Mutating a minibinder against a Mesorhizobium DUF982 protein

The surface covered by the binder consisted of one face of a target helix and the loops beside it, with aliphatic and aromatic side chains lying among polar groups. The target was a DUF982 domain-containing protein from Mesorhizobium, possibly a single domain of it, and the binder was a helical minibinder of 78 residues. All structures and binding effects described here were computed, and none was measured.

Target sequence: MSQKHRDLDYLIQHYIECRRGKPWPLSVSAAVVAIRTVFRGCLASDYELATLIARAAVSRGQIVDFDLNEPAQAA

Starting binder: MSEKELLIQLALNYRISKLGGFSSIEEILKSEGKKGKKGKKMVKEVKKMSVKELKDEISKQFKSKKAAEKFLKNLFKQ

The two are predicted to dock like this:
Amino acid sequence: MSQKHRDLDYLIQHYIECRRGKPWPLSVSAAVVAIRTVFRGCLASDYELATLIARAAVSRGQIVDFDLNEPAQAA
Amino acid sequence: MSEKELLIQLALNYRISKLGGFSSIEEILKSEGKKGKKGKKMVKEVKKMSVKELKDEISKQFKSKKAAEKFLKNLFKQ
Repeated sequence: MSQKHRDLDYLIQHYIECRRGKPWPLSVSAAVVAIRTVFRGCLASDYELATLIARAAVSRGQIVDFDLNEPAQAA
Repeated sequence: MSEKELLIQLALNYRISKLGGFSSIEEILKSEGKKGKKGKKMVKEVKKMSVKELKDEISKQFKSKKAAEKFLKNLFKQ
């Protein structure tokens, strides 16, 4: 139980770190797809997961694109 | 992080994204010359905003005011 919660938080933080240096904002929709690909047991809705990702990214001072309605293709 | 601090970060997200060419708040604050001064002034201005003013600023990043309200409601639910 607590291990899965820590795994999700870790994956979100890791994704945000791997996106550093890109010259464009972090796409929330692309991040949701990426996290779901790696964390297959996530029961949160797309919207709930997007909120967690956005909170984490914004809290770290990253510029975020709130494109929740459409998945963006990762560059 | 407090509720108001998170609102400040979200409002800064909007303002900095409008400038373009920055992927983080730290990047603009570390910039030398006019860019860095503009970034520091922007942070000061946003920190002085009321909760209502912050929410209005944040709403500009969404397709509608309703979408912004739904996002904020879910954000603070956690």

In the starting model, the binder's first helix lay across target Arg55, Val58, Ile63, Val64 and Phe66. Binder Ser23 and Ile25 paired with the target backbone, the end of the fourth helix met target Phe66, and the fifth helix ran along target Tyr47, Thr51, Ala54 and Arg55. Each mutant was made from, and compared with, the best design so far, called the reference.

The Q61V mutant was predicted to bind far less strongly than the reference. Binder Gln61, in the fourth helix, had rested against target Phe66, whereas the valine mutant could not be placed on the target with confidence. Valine is shorter, branches close to the backbone and suits helices poorly, so lost reach or a disturbed helix could have been responsible. The starting design remained the reference.

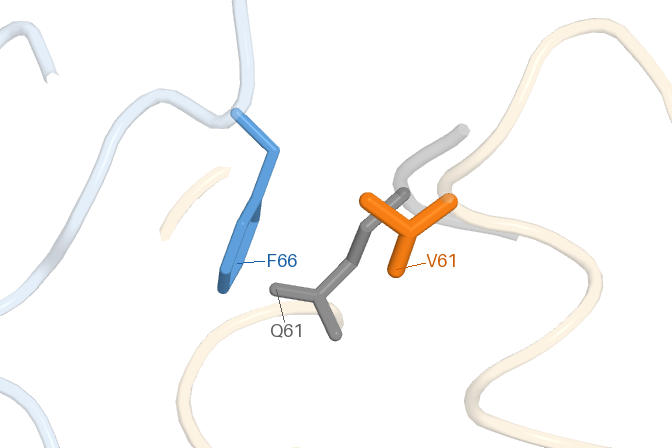
Q61V beside target Phe66, with the old side chain in gray, the new one in orange and the target in blue. Here and below, any dashes link polar atoms that lie close in one sampled model; the text counts only contacts that most of the models share.

Predicted affinity after A67V was essentially unchanged. Binder Ala67, in the fifth helix, had only grazed target Tyr47, and valine reached target Asn69. Elsewhere, binder Gln9 settled against target Val58, while binder Asn74 lost its hydrogen bond to target Thr51. These changes may have offset one another, and the mutation was not kept.

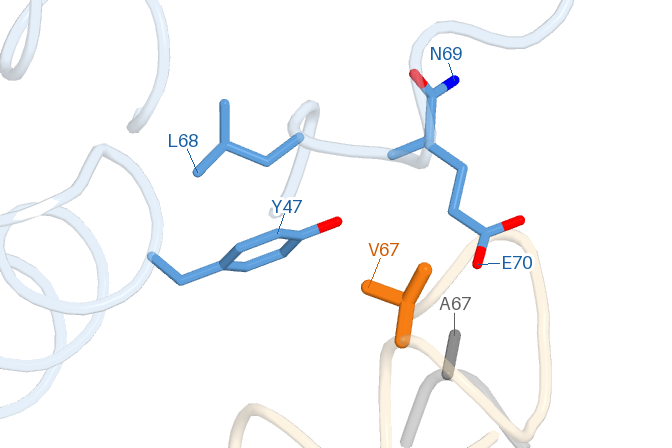
A67V with target Tyr47, Leu68, Asn69 and Glu70.

Q9L, when placed in the reference, shifted modelled binding strongly in the favorable direction. Binder Gln9, in the first helix, had brushed target Val58 and Gly61, whereas leucine packed against Val58. Exchanging a polar amide for a hydrocarbon of similar size probably gave that valine a better partner, since an amide is costly to remove from water unless it finds new hydrogen bonds. The gain came despite the loss of hydrogen bonds from the backbone of binder Lys70 and Phe71 to target Tyr47, and from binder Asn74 to target Thr51. This mutant became the reference.

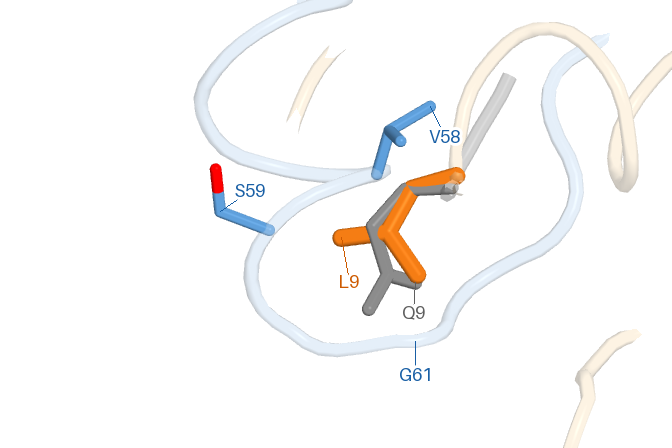
Q9L with target Val58, Ser59 and Gly61.

The computed effect of L75M was unfavorable for binding. Binder Leu75, in the fifth helix, had hydrogen bonded through its backbone to target Arg55. Methionine kept that bond and lay against target Thr51 and Arg55, while binder Phe71 and Asn74 gained contacts with target Tyr47. These additions did not explain the decline, although holding a flexible methionine still may have carried a cost. Leucine stayed.

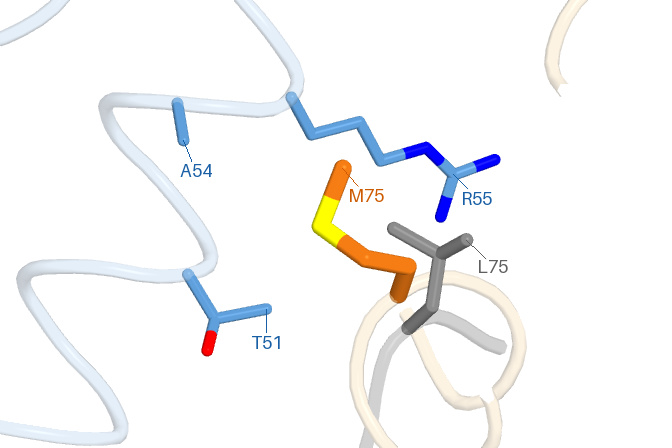
L75M with target Thr51, Ala54 and Arg55.

N13L greatly destabilized the predicted complex. Binder Asn13, in the first helix, had nestled against target Ile63 and Val64 and hydrogen bonded to the Val64 backbone. With leucine, no reliable binding arrangement emerged. A leucine side chain cannot make that bond, so it plausibly left a polar backbone group without a partner, even though the neighboring side chains were hydrophobic. The mutant was discarded.

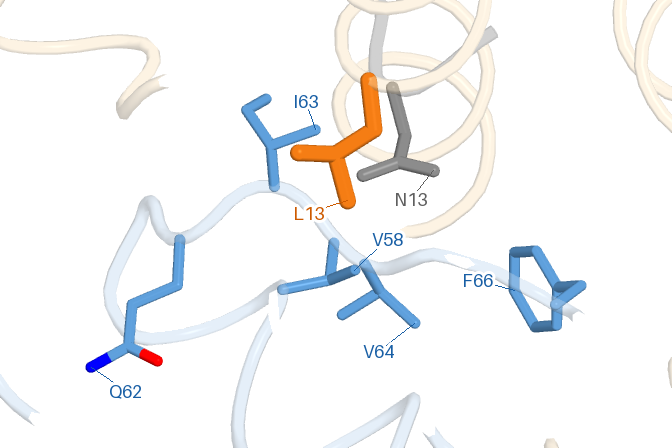
N13L laid onto the earlier design's pose, with target Val58, Gln62, Ile63, Val64 and Phe66.

With Q78L, predicted binding to the target got better. Gln78, the binder's C-terminal residue, had leaned on target Arg55. Leucine instead lay against target Glu48, Thr51 and Leu52, and its backbone hydrogen bonded to Arg55. The likely benefit was that it covered the nonpolar parts of this stretch of helix while the arginine still had a polar partner. The new reference carried both Q9L and Q78L.

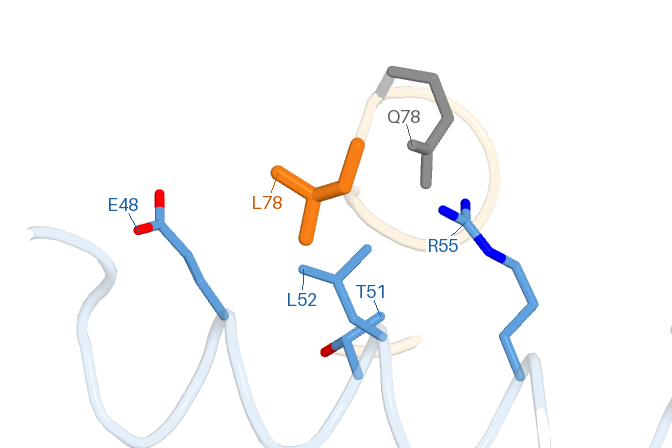
Q78L with target Glu48, Thr51, Leu52 and Arg55.

The L75I mutant was expected to bind much more weakly than this reference, in which binder Leu75 both touched target Arg55 and bonded to it through the backbone. Isoleucine preserved those interactions and added target Thr51, but binder Leu78 lost contact with target Glu48. Moving the side-chain branch nearer the backbone may have strained the helix end and nudged the terminal leucine. The reference stood.

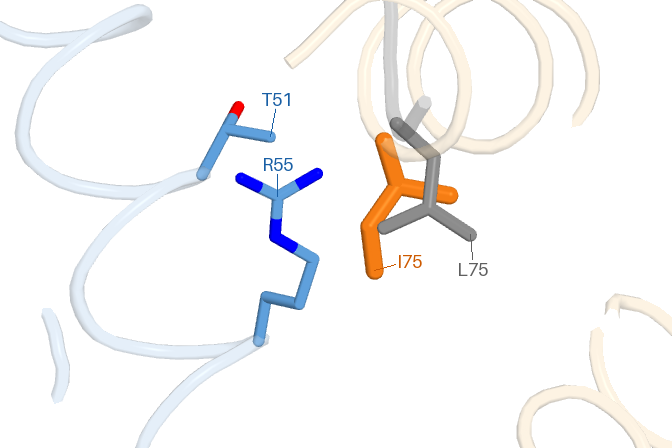
L75I with target Thr51 and Arg55.

Computed affinity after L75M, now made alongside Leu78, was sharply reduced. Methionine retained leucine's interactions with target Arg55 and reached target Ala54, while binder Leu9 gained target Ser59 and binder Asn74 engaged target Tyr47. However, binder Leu6 came away from target Arg55, and binder Gln61 and Phe62 from target Phe66. Accommodating methionine seemed to cost packing elsewhere, and it was again set aside.

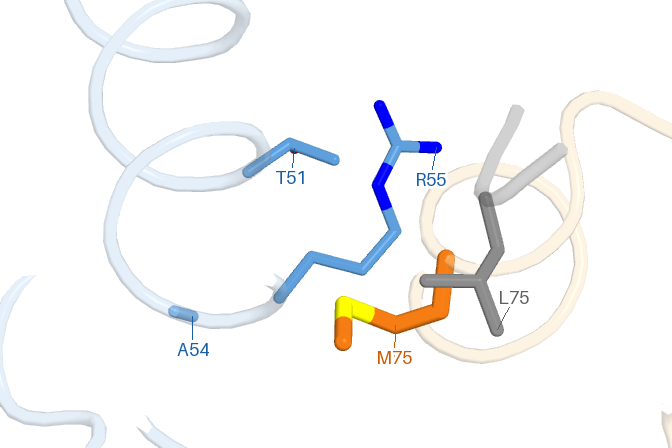
L75M with target Thr51, Ala54 and Arg55.

Introducing L75F into the reference shifted predicted binding unfavorably. The ring kept the interactions with target Arg55 and extended to target Ala54 and Val58. Binder Phe62 and Phe71 gained target Asn69, and binder Leu9 gained target Ser59, but binder Gln61 and Phe62 left target Phe66, and binder Lys70 left target Tyr47. The larger side chain may have altered how the whole binder sat, so that extra local contact brought no net benefit. Leucine was retained.

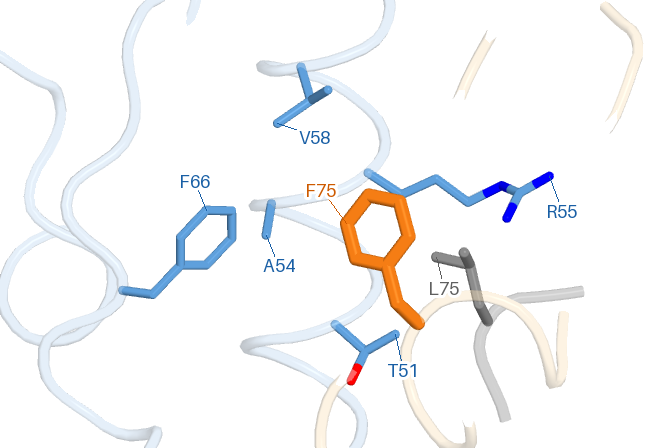
L75F with target Thr51, Ala54, Arg55, Val58 and Phe66.

For L78A, the modelled effect on binding was highly unfavorable. Alanine maintained the backbone hydrogen bond to target Arg55 but gave up leucine's packing against target Glu48, Thr51 and Leu52. A new contact between binder Asn74 and target Tyr47 did not compensate. Trimming a side chain helps separate its role from that of the backbone, and here it suggested that the leucine side chain supplied the benefit. The mutation was dropped.

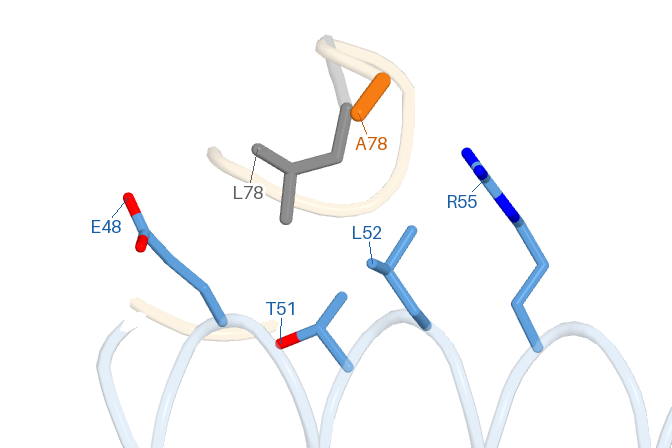
L78A with target Glu48, Thr51, Leu52 and Arg55.

S23W left the predicted stability of the complex about the same. Binder Ser23, in a loop, had hydrogen bonded to the backbone of target Lys22, touched target Pro23 and Trp24, and paired backbone to backbone with target Ile63. Tryptophan merely skimmed Ile63. The contacts did not explain why so much could be lost at so little cost, though this loop may have contributed little overall. With no clear gain, serine stayed.

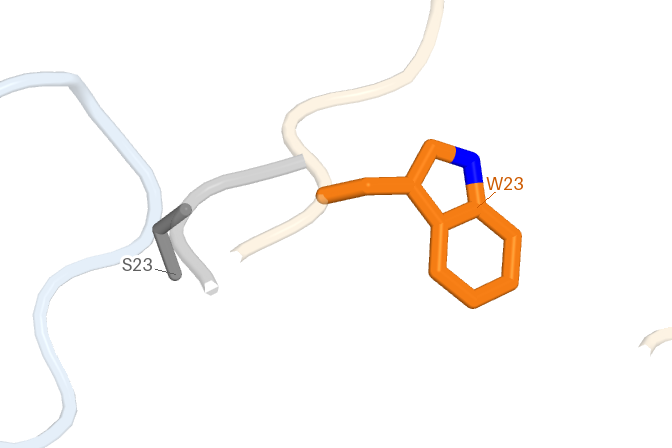
S23W with the old binder laid onto the new pose and no target residue close enough to be drawn.

The F71M mutant bound far less strongly than the reference in the prediction. Binder Phe71, in the fifth helix, had bridged target Thr51, Ala54 and Phe66. Methionine instead met target Tyr47, through packing and a backbone hydrogen bond. Binder Leu75 gained target Thr51, but binder Leu6 lost target Arg55 and binder Leu78 lost target Glu48. A broad, rigid ring apparently filled the space between the target's helix and loop in a way that a slender hydrophobic chain could not. Phenylalanine was kept.

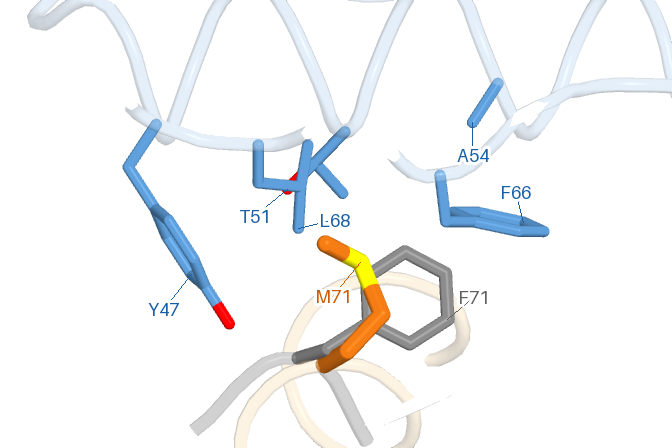
F71M with target Tyr47, Thr51, Ala54, Phe66 and Leu68.

After L78K, predicted affinity fell steeply. Leucine's contacts with target Glu48, Thr51 and Leu52 disappeared, as did the backbone bond to target Arg55, which lysine hardly reached. Although lysine could in principle pair with Glu48, no such salt bridge appeared. Its charged tip probably preferred water, leaving the patch uncovered much as alanine had. The reference did not change.

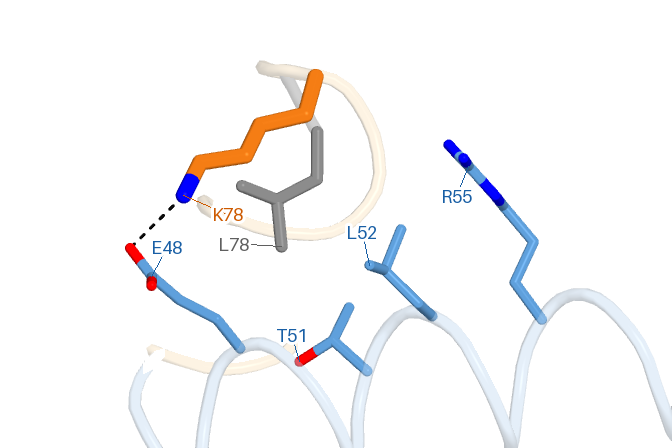
L78K with target Glu48, Thr51, Leu52 and Arg55.

I16T, once placed in the reference, moved computed binding in the unfavorable direction. Binder Ile16, in the first helix, had sat against target Ile63. Threonine did so too, and binder Ile25 also came into contact with that residue. The contacts alone did not account for the loss, but a smaller, more polar side chain would be expected to cover an isoleucine less well. The mutation was not carried forward.

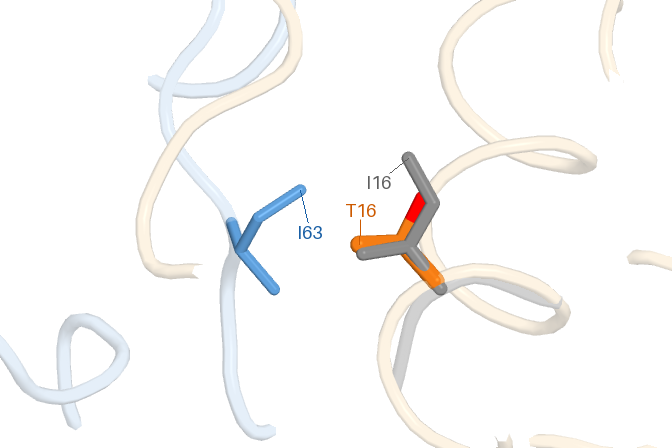
I16T with target Ile63.

N13L, repeated with Leu78 present, had a strongly unfavorable effect on predicted binding. Asparagine had again touched target Ile63 and Val64 and bonded to the Val64 backbone, and the leucine mutant again had no dependable placement. The improved C-terminus evidently could not make up for losing this polar side chain, and binder Asn13 remained.

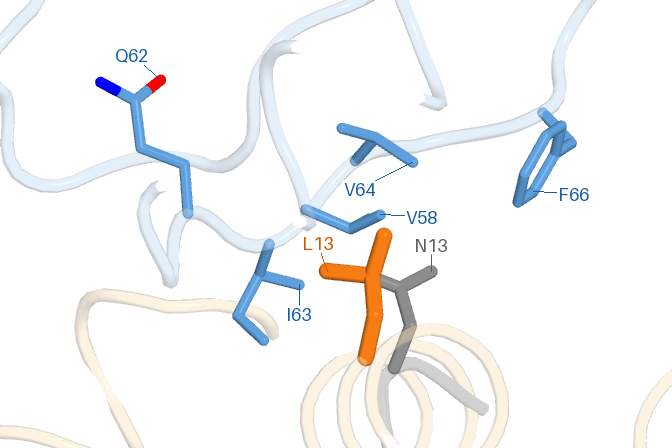
N13L laid onto the earlier design's pose, with target Val58, Gln62, Ile63, Val64 and Phe66.

A67S left the modelled complex about as stable as before. Neither alanine nor serine made a persistent contact with the target. Together with the earlier valine mutant, this suggested that binder position 67 lay at the rim of the interface, where modest changes in size or polarity mattered little. Alanine was left in place.

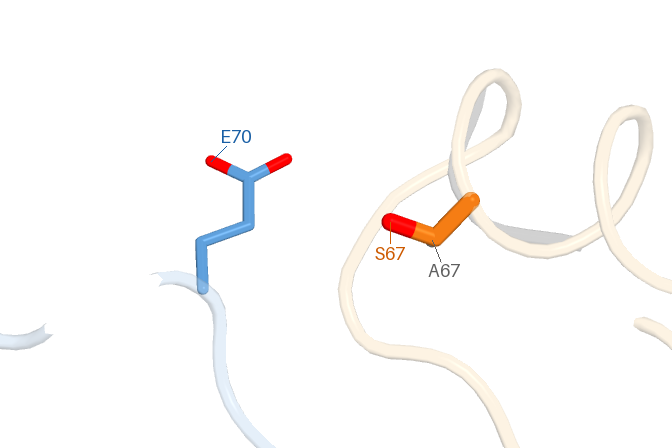
A67S with target Glu70.

As for F71K, predicted binding got much worse. Lysine gave up the ring's packing against target Thr51, Ala54 and Phe66 and made only glancing contact with target Tyr47, Leu68 and Glu70. Binder Leu9, Ser24 and Leu75 found new contacts, but binder Leu6 lost target Arg55, and binder Ser23 lost target Pro23 and Trp24. As with methionine, the missing ring was the likely cause, perhaps compounded by a charge at a largely nonpolar site. The mutant was rejected.

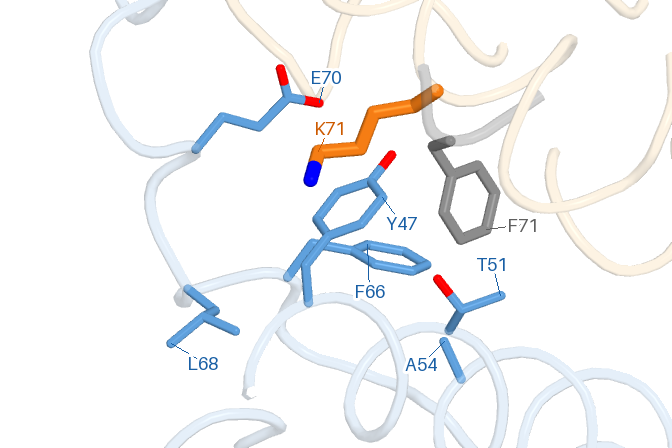
F71K with target Tyr47, Thr51, Ala54, Phe66, Leu68 and Glu70.

The Q61R mutant was predicted to bind far more weakly than the reference. Binder Gln61 had lain against target Phe66, but the arginine mutant's position on the target was too uncertain for contacts to be read. Since both short, branched valine and long, charged arginine fared badly, glutamine's intermediate size and neutral amide may have suited this spot, though the mechanism remained unclear. Glutamine was retained.

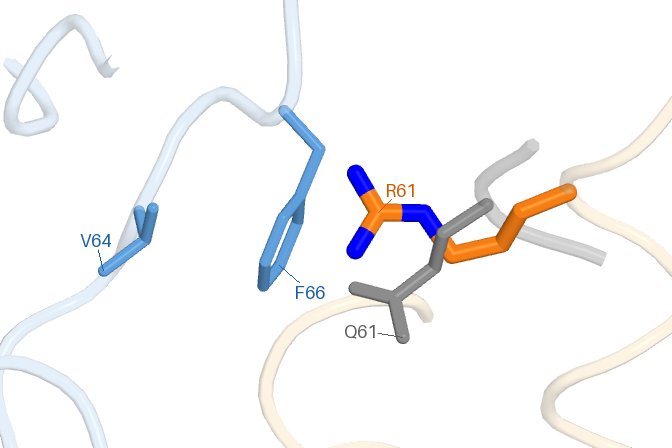
Q61R with target Val64 and Phe66.

The best design overall carried Q9L and Q78L. It had a confidently modelled interface and was predicted to bind far better than the starting binder.

Final binder: MSEKELLILLALNYRISKLGGFSSIEEILKSEGKKGKKGKKMVKEVKKMSVKELKDEISKQFKSKKAAEKFLKNLFKL

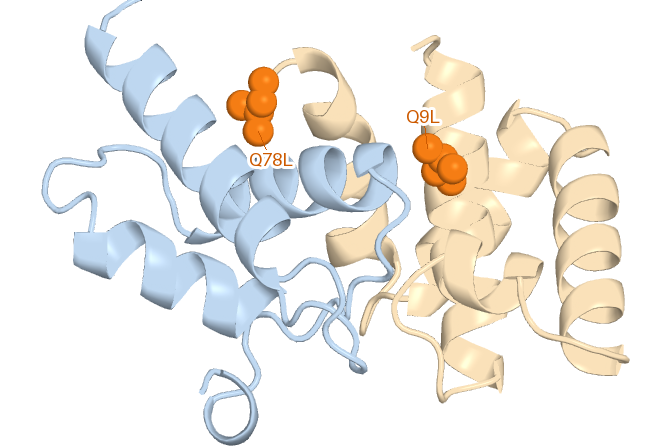
The whole final complex, with the target in pale blue, the binder in pale orange and the side chains that differ from the start as orange spheres.

Taken together, the predictions favored hydrophobic side chains of the appropriate shape along the target's helix. These were leucine at binder position 9 against target Val58, leucine at 78 across target Glu48, Thr51 and Leu52, phenylalanine at 71 among target Thr51, Ala54 and Phe66, and leucine at 75 beside target Arg55. Along the target's loop, they favored isoleucine at binder position 16 against target Ile63, but also neutral amides: asparagine at 13 to bond with the backbone of target Val64, and glutamine at 61 beside target Phe66.

The predictions disfavored shortening or charging binder residue 78, removing the ring at 71, making 16 smaller and more polar, and replacing the amides at 13 and 61. They also disfavored methionine, isoleucine and phenylalanine at 75, even though each touched more of the target locally. Binder positions 23 and 67 tolerated the mutations tried but offered no predicted gain.